The target is 5-hydroxyisourate hydrolase, from Pseudomonadota.

Target sequence: MVTHGLAGGGTGMISLSTHALDTLSGRPMQGLQVVLERFDGESWWEMSAAATNEDGRIREWPELEVSGLTAGRYRLTFDLQAWCQQHDRPVFFPEATLTFELDSSLPHYHIPLLFAGYGFSTYRGS

Starting binder: QENRLRLVPTDRYVYFQDDDGKVIFQMTKNMFEKLLALAQKVENGEKLSRRERRYFRFHARVLPAIAEILRQERREQQ

Predicted structure:
């Protein structure tokens, strides 16, 4: 039997994106630093860090271009302090950390941040 | 190209840039310090744990730039 589609890659690979929106202005949050971490059963380790683009999005994590993600527990940390300071906004939440579980039920997950300064929300999008 | 990445540290993040100044990778300062420590262990002939080897290999594309920093530090200590 010939194993098809496995050259250089793993099966069950998952991709992850985010989108940061400032709901007070209705504008995307450009240049927001975001860190992606995985729990390895004992500690968190940083897989990648990236900044949102002009549309407020991260679609590509450079370290993941070859392999993608496997099932497991992950978290995203948004560096709100840096962004707020650059945009002359008060800093109440210096960061937001979203922890979630990924599994092979979907090939892609979208975990956005809706930021309102003194509040934020998230949901599992598509 | 990984061999040609230029390292640009800041207060909170370390950027790895190509010759045109485009950021190819970035990481937190804390993660950079962890990788630097692991690279030092390797140069000293110390064994890495399985977890440490996984982290080291995952970030393989930035390791040449980190190794150059270690070589610079050794020269400056003399």
């Amino acid at each position: 039997m010939v194993t098809h589609g496995l050259a250089g890659g793993g099966t069950g690979m998952i991709s992850l994106s985010t989108h940061a929106l400032d709901t007070l202005s209705g504008r995307p949050m450009q240049g927001l630093q975001v860190v992606l971490e995985r729990f390895d059963g004992e500690s968190w380790w940083e897989m990648s860090a990236a900044a949102t683009n002009e549309d407020g999005r991260i679609r590509e994590w450079p370290e993941l271009e070859v392999s993608g993600l496997t099932a497991g527990r992950y978290r995203l940390t948004f560096d709100l302090q840096a962004w707020c300071q650059q945009h002359d906004r008060p800093v109440f939440f210096p960061e937001a950390t979203l922890t979630f579980e990924l599994d092979s039920s979907l090939p892609h997950y979208h975990i956005p941040l809706l930021f309102a300064g003194y509040g934020f929300s998230t949901y599992r999008g598509s | 190209q990984e061999n040609r990445l230029r390292l640009v540290p800041t207060d909170r993040y370390v950027y790895f840039q190509d010759d045109d100044g485009k950021v190819i990778f970035q990481m937190t300062k804390n993660m950079f310090e962890k990788l630097l420590a692991l690279a030092q262990k390797v140069e000293n002939g110390e064994k890495l744990s399985r977890r440490e080897r996984r982290y080291f290999r995952f970030h393989a594309r930035v390791l040449p730039a980190i190794a150059e920093i270690l070589r610079q530090e050794r020269r400056e200590q003399q």

Every structure and binding outcome here is a prediction from a modelled interface, not a measurement.

## Candidate 1

What happens when the starting binder takes Q26->M and F58->R?

Prediction: The modelled interface holds steady, and the starting design remains the incumbent. Methionine still lies against target A49 and A50, but trades glutamine's hydrogen bond to target Q33 for simple packing. Binder F58 touches target W45, M47, E63 and L64, whereas arginine keeps only M47. Binder H59 also swaps its bond to the target E46 backbone for contact with E63. The contacts don't explain why these losses cost so little.

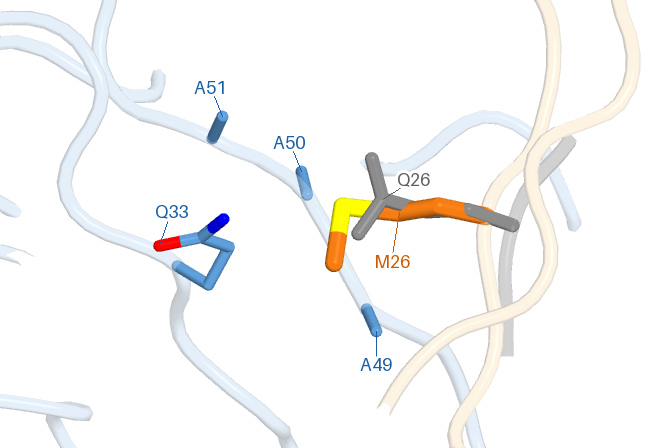
Q26->M beside target Q33, A49, A50 and A51, with the old side chain gray, the new one orange and target residues blue. Each close-up shows one of several predicted models, with close polar atoms joined by dashes; some don't hold up in repeat predictions, and the text doesn't count them.

## Candidate 2

How does the binder fare with M31->Y in its first helix and F58->I in its second?

Prediction: The modelled interface is about the same, so neither replacement is kept. Tyrosine stays against target E46 and adds a hydrogen bond to its backbone. The smaller isoleucine reaches target M47 and E63 but gives up W45 and L64. A gain may offset a loss, or both may matter little.

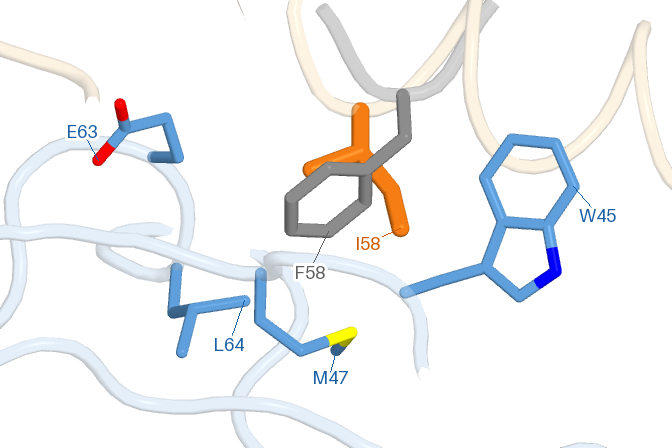
F58->I among target W45, M47, E63 and L64.

## Candidate 3

What about R12->K in a binder loop, with Y55->L in the second helix?

Prediction: The modelled interface deteriorates. Lysine preserves the salt bridge to target D79, leucine still rests on target W45, and binder R51 even gains a hydrogen bond to target S43. No lost contact explains the result, though lysine's single amine may fit D79 less well than arginine's broad charged group.

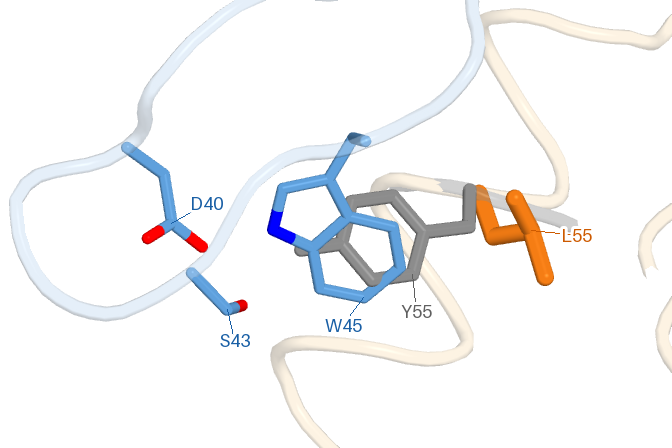
Y55->L near target D40, S43 and W45.

## Candidate 4

What do Q26->F and R51->E do together?

Prediction: They make the modelled interface deteriorate sharply. Phenylalanine covers target Q33, A49 and A50 but cannot make glutamine's hydrogen bond to Q33. Binder R51 forms salt bridges with target D40 and E42, while glutamate finds no lasting partner, plausibly because those acids repel it. Elsewhere, binder F25 loses target E63, and new contacts from binder R12 to target E95 and binder Y13 to target D79 fail to compensate.

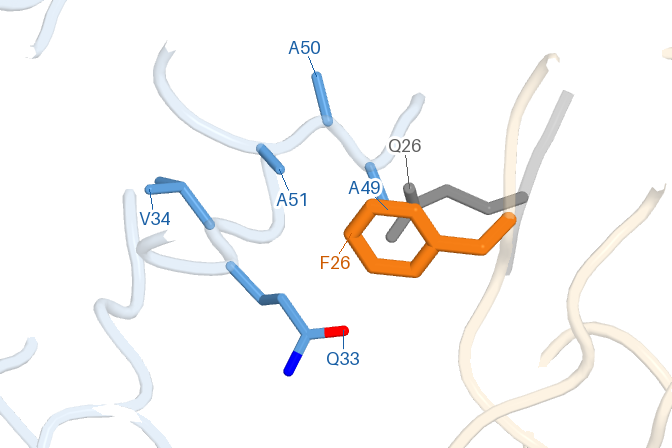
Q26->F with target Q33, V34, A49, A50 and A51.

## Candidate 5

And if R12->K comes with Y55->F?

Prediction: The modelled interface deteriorates greatly. The salt bridge to target D79 and the contact with target W45 both survive, leaving the drop unexplained. This candidate differs from candidate 3 only at binder position 55, so alongside K12, keeping an aromatic ring there is apparently no advantage over leucine.

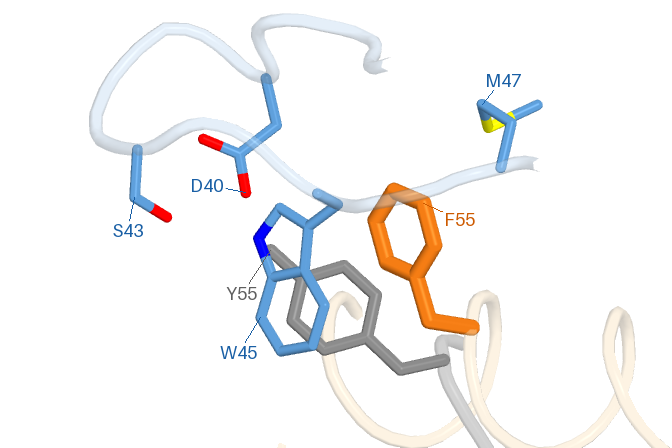
Y55->F near target D40, S43, W45 and M47.

## Candidate 6

Where do R12->E and F25->N take the design?

Prediction: The modelled interface deteriorates severely, and the binder cannot be placed reliably. In the incumbent, binder R12 pairs with target D79, and F25, on the binder's third strand, leans on target P62 and E63. Glutamate would set one acid against another, and asparagine would offer the proline less nonpolar surface. Either could be responsible.

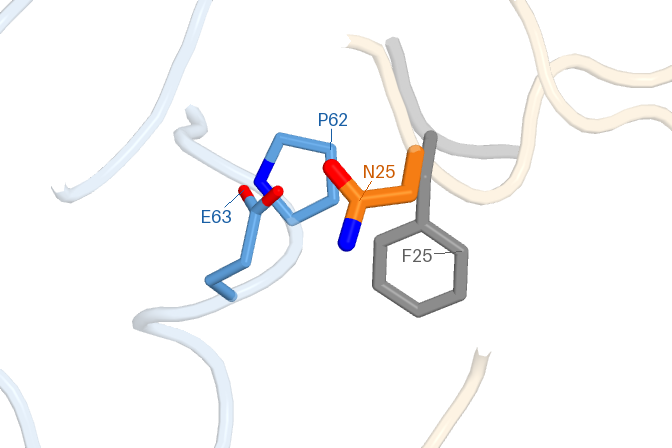
F25->N laid onto the incumbent's pose, beside target P62 and E63.

## Candidate 7

How does the binder's third strand respond to Q26->Y and T28->K?

Prediction: A large deterioration of the modelled interface follows, with no trustworthy bound arrangement. The incumbent's T28 nestles against target V35 and E46, hydrogen bonding to E46 through both backbone and side chain. Lysine complements that glutamate's charge but lacks threonine's short hydroxyl-bearing arm. Tyrosine may also disrupt the bond from binder Q26 to target Q33.

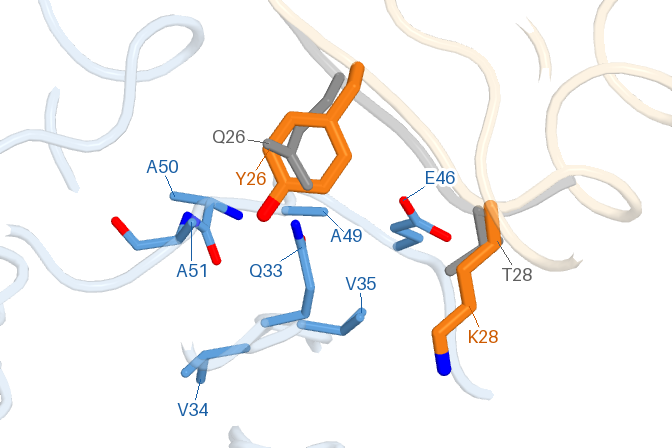
Q26->Y and T28->K superimposed on the incumbent's pose, near target Q33, V35, E46 and A49.

## Candidate 8

What comes of F25->L with T28->S?

Prediction: The modelled interface deteriorates heavily, and the binder's position becomes uncertain. Serine keeps threonine's hydroxyl but lacks the methyl group that may help fill the space by target V35. Leucine stays nonpolar but removes the flat ring beside target P62 and E63. Even chemically mild replacements can be costly as a pair.

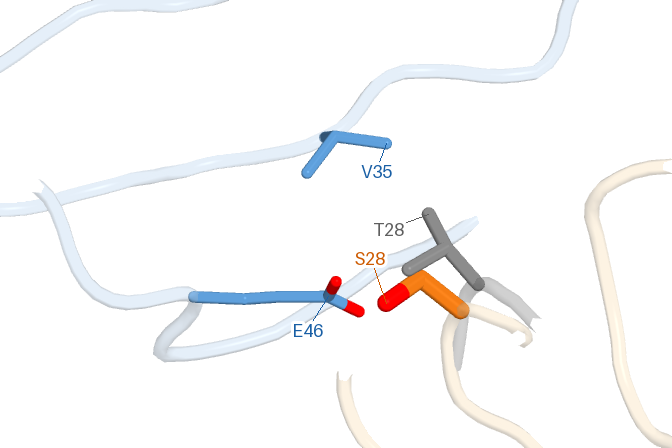
T28->S laid onto the incumbent's pose, with target V35 and E46.

## Candidate 9

What is the effect of T28->V and R61->I?

Prediction: The modelled interface deteriorates steeply, and no dependable complex emerges. Valine has threonine's shape without the hydroxyl that can bond to target E46. Isoleucine likewise cannot reproduce the hydrogen bond from binder R61 to the target P62 backbone. Lost polar contacts are a plausible cause, though the two replacements can't be separated.

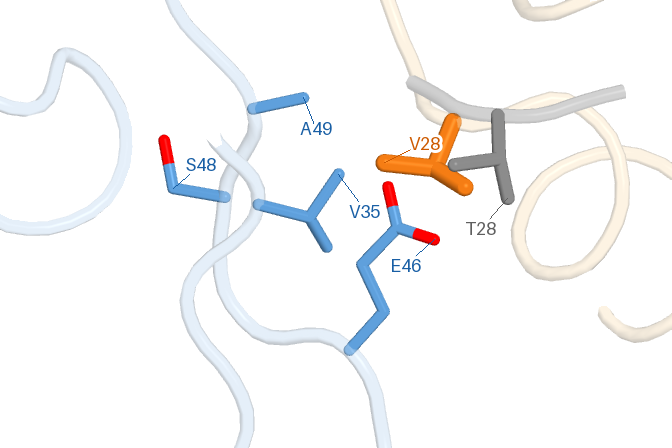
T28->V placed in the incumbent's pose, among target V35, E46, S48 and A49.

## Candidate 10

How do R12->N and M27->E play out?

Prediction: There is a major deterioration of the modelled interface, and the docking is unresolved. Neutral asparagine cannot keep the salt bridge to target D79. Binder M27 only grazes target E46 and A49, but glutamate there would bring a negative charge close to E46, which could add to the damage.

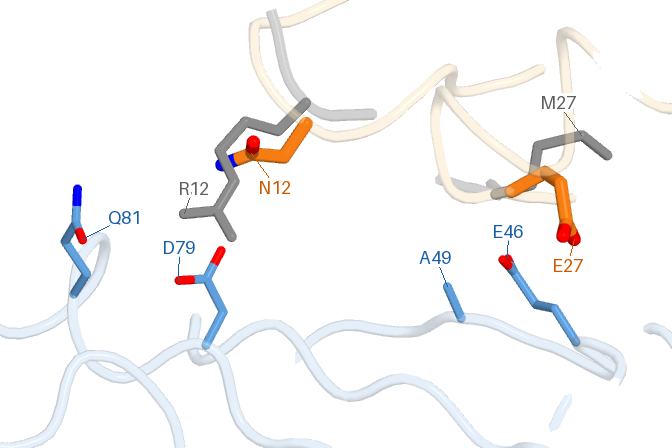
M27->E and R12->N overlaid on the incumbent's pose, with target E46, A49, D79 and Q81.

## Candidate 11

What if the binder carries R12->W and Q26->R?

Prediction: The modelled interface deteriorates drastically, leaving no convincing placement. Tryptophan offers target D79 bulk in place of a positive charge. Arginine can donate hydrogen bonds, but may be too long for the spot glutamine occupies by target Q33, A49 and A50.

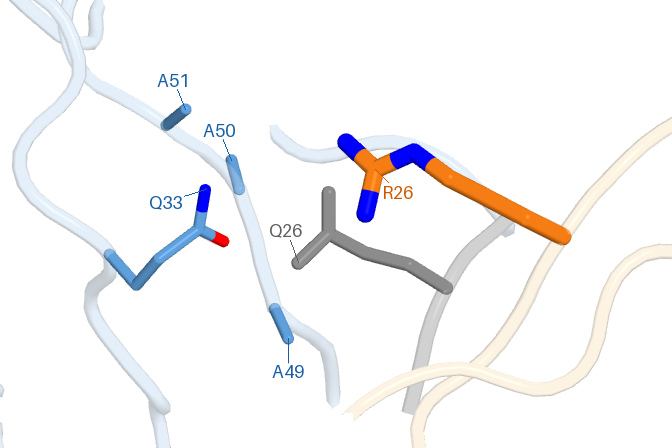
Q26->R beside target Q33, A49, A50 and A51.

## Candidate 12

What results from F25->R and F58->L?

Prediction: The modelled interface improves, and this candidate becomes the incumbent. Arginine takes over phenylalanine's packing against target P62 and E63. Its charge may suit that acidic neighbourhood, although no salt bridge appears. Leucine holds target M47 and E63 while releasing W45 and L64, and binder H59 gains contact with E63. Neither replacement is tested alone, so the credit belongs to the pair.

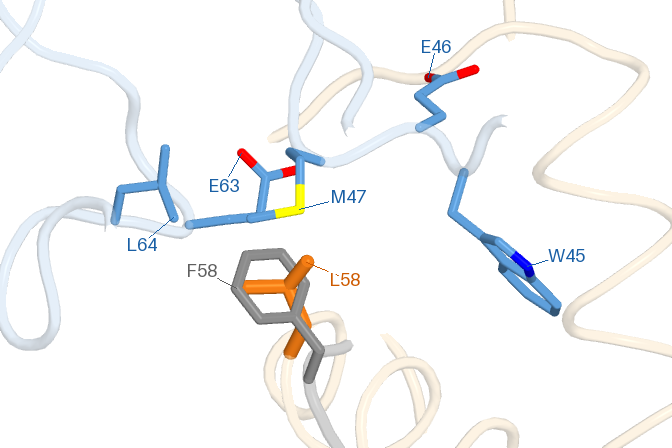
F58->L among target W45, E46, M47, E63 and L64.

## Candidate 13

Starting from this incumbent, what do L58->R and H59->K do?

Prediction: The modelled interface deteriorates. Arginine keeps leucine's contacts with target M47 and E63. Lysine gains a salt bridge to E63, and its hydrogen bond goes to the backbone of target M47, where histidine's went to E46. The new charge pair may not repay that shift, or arginine may suit the nonpolar M47 less well.

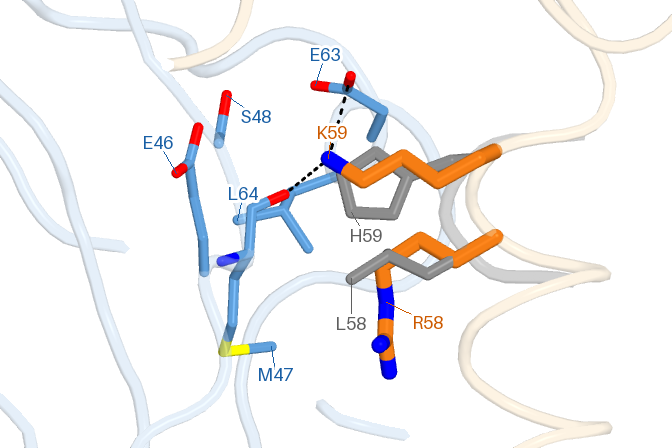
H59->K and L58->R with target E46, M47, S48, E63 and L64.

## Candidate 14

How does L58->R fare alongside K34->R?

Prediction: The modelled interface deteriorates sharply, and the bound geometry is in doubt. Binder K34, in the first helix, only brushes target W44, and arginine preserves its charge. Replacing binder L58 removes a compact nonpolar partner for target M47. That may contribute, but the incumbent's contacts don't account for so large a fall.

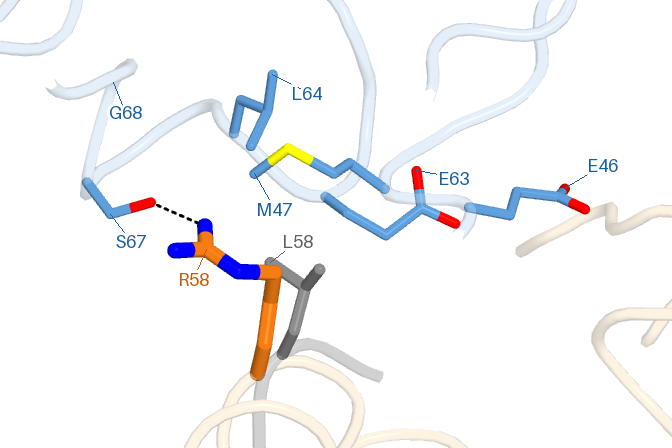
L58->R near target M47, E63, L64 and S67.

## Candidate 15

What follows from Y13->N and H59->I?

Prediction: The modelled interface deteriorates greatly, with no reliable fit to inspect. On the incumbent's second strand, Y13 lies against target Q33 and hydrogen bonds to target D79, a span probably too long for asparagine. Isoleucine's side chain cannot replace the bond from binder H59 to the target E46 backbone. Both polar anchors are therefore at risk.

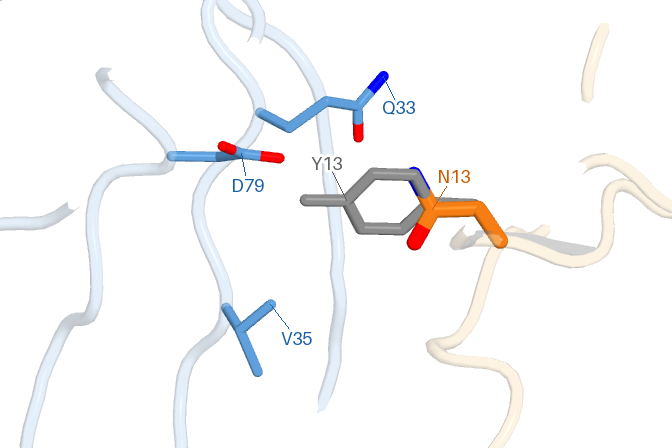
Y13->N mapped onto the incumbent's pose, with target Q33, V35 and D79.

## Candidate 16

What do M31->A and R51->Q bring?

Prediction: The modelled interface improves, and both replacements join R25 and L58 in the incumbent. Alanine still touches target E46. Glutamine gives up the salt bridges to target D40 and E42 but lies against D40 and W45, and binder K34 now reaches W45 too. Smaller side chains may let the helices settle around that tryptophan, though their separate contributions are unknown.

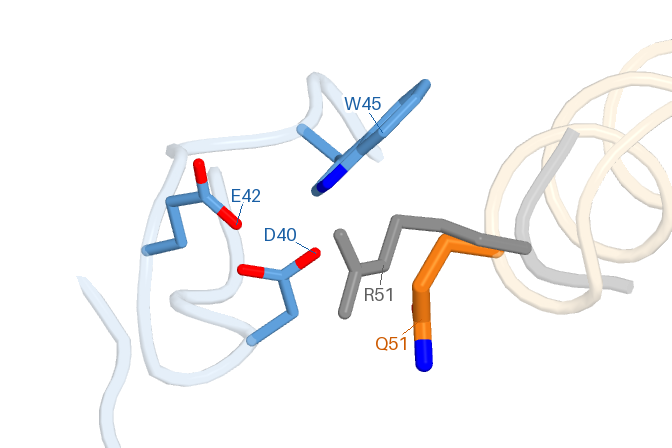
R51->Q beside target D40, E42 and W45.

## Candidate 17

How do M27->W and T28->K affect the updated binder?

Prediction: Together they cause the modelled interface to deteriorate. For all its size, tryptophan only skims target E46, A49 and E63. Lysine retains the packing with target V35 and E46 and the backbone hydrogen bond, but loses threonine's side-chain bond to E46 and forms no salt bridge. Binder H59 also lets go of the E46 backbone, so a looser hold on that residue is a likely cause.

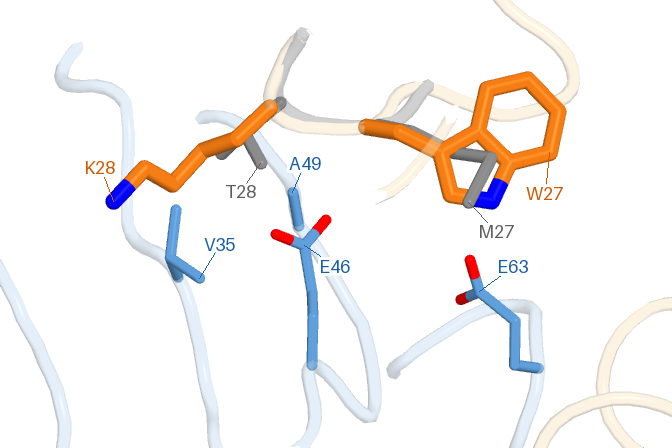
T28->K and M27->W with target V35, E46, A49 and E63.

## Candidate 18

What about R25->L combined with L58->R?

Prediction: The modelled interface deteriorates. Leucine at binder position 25 keeps target P62 but loses E63. Arginine at 58 retains target M47 and E63, adds L64 and hydrogen bonds to target S67. Those additions apparently don't outweigh the loss at 25 or the possible cost of a charge beside nonpolar residues.

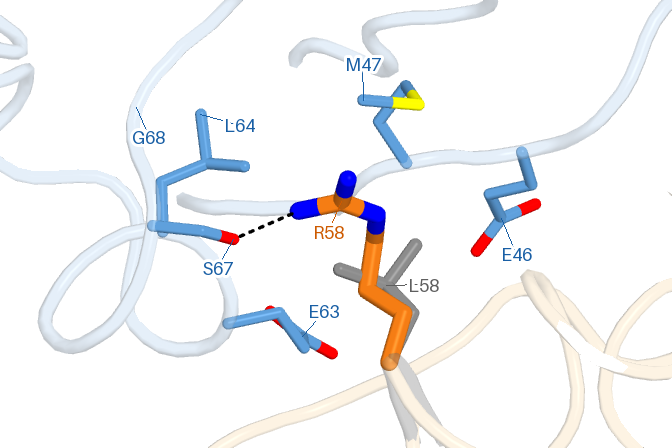
L58->R among target M47, E63, L64 and S67.

## Candidate 19

Where do Y13->N and L58->N lead?

Prediction: The modelled interface deteriorates, and the incumbent stands. Binder N13 scarcely reaches target Q33 and loses the bond to target D79, while neighbouring binder Y15 loses its own bond to Q33. Binder N58 exchanges packing against target M47 and E63 for a hydrogen bond to the M47 backbone, seemingly too little in return.

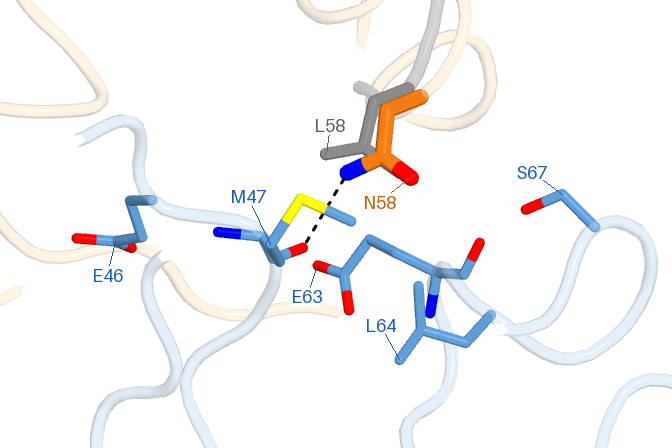
L58->N near target E46, M47, E63, L64 and S67.

## What the target wants

The best design is candidate 16, carrying F25->R, M31->A, R51->Q and F58->L. Its modelled interface is greatly improved over the start and is predicted with confidence.

Final binder: QENRLRLVPTDRYVYFQDDDGKVIRQMTKNAFEKLLALAQKVENGEKLSRQERRYFRLHARVLPAIAEILRQERREQQ

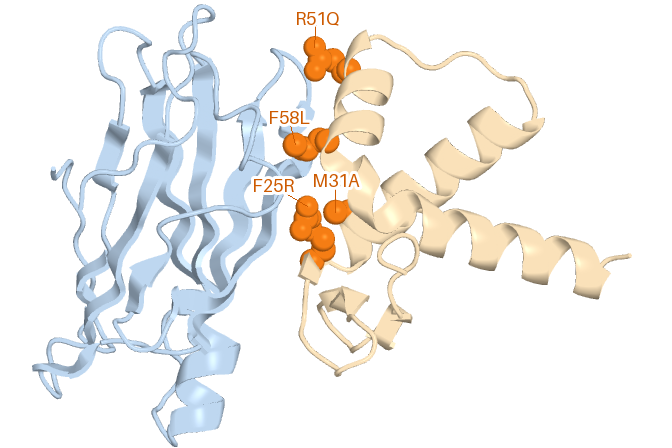
The final complex, with the target pale blue, the binder pale orange and side chains that differ from the start as orange spheres.

The predictions favor keeping a polar network against the target's strands. Binder R12 and Y13 engage target D79, binder Y15 and Q26 hydrogen bond to target Q33, and binder T28 fits against target V35 while bonding to E46. Binder H59 adds a bond to the E46 backbone. Every candidate that replaces R12, Y13, T28 or H59 fares worse, although each carries a second replacement. Position 26 tolerates methionine in one pairing, while candidates with an aromatic ring or arginine there do badly.

Around that network, the favored binder surrounds target W45 with K34, Q51, E52 and Y55, and has a small alanine at 31. It pairs a long, positive R25 beside target P62 and E63 with a compact, nonpolar L58 against target M47.

The predictions argue against placing acids near target D79, E46, or D40 and E42, and against assuming that similar side chains are interchangeable at binder positions 12, 28 and 55. Positive charge is no general remedy either: no candidate with arginine at 58 improves the modelled interface, and the best design does without the salt bridges at 51.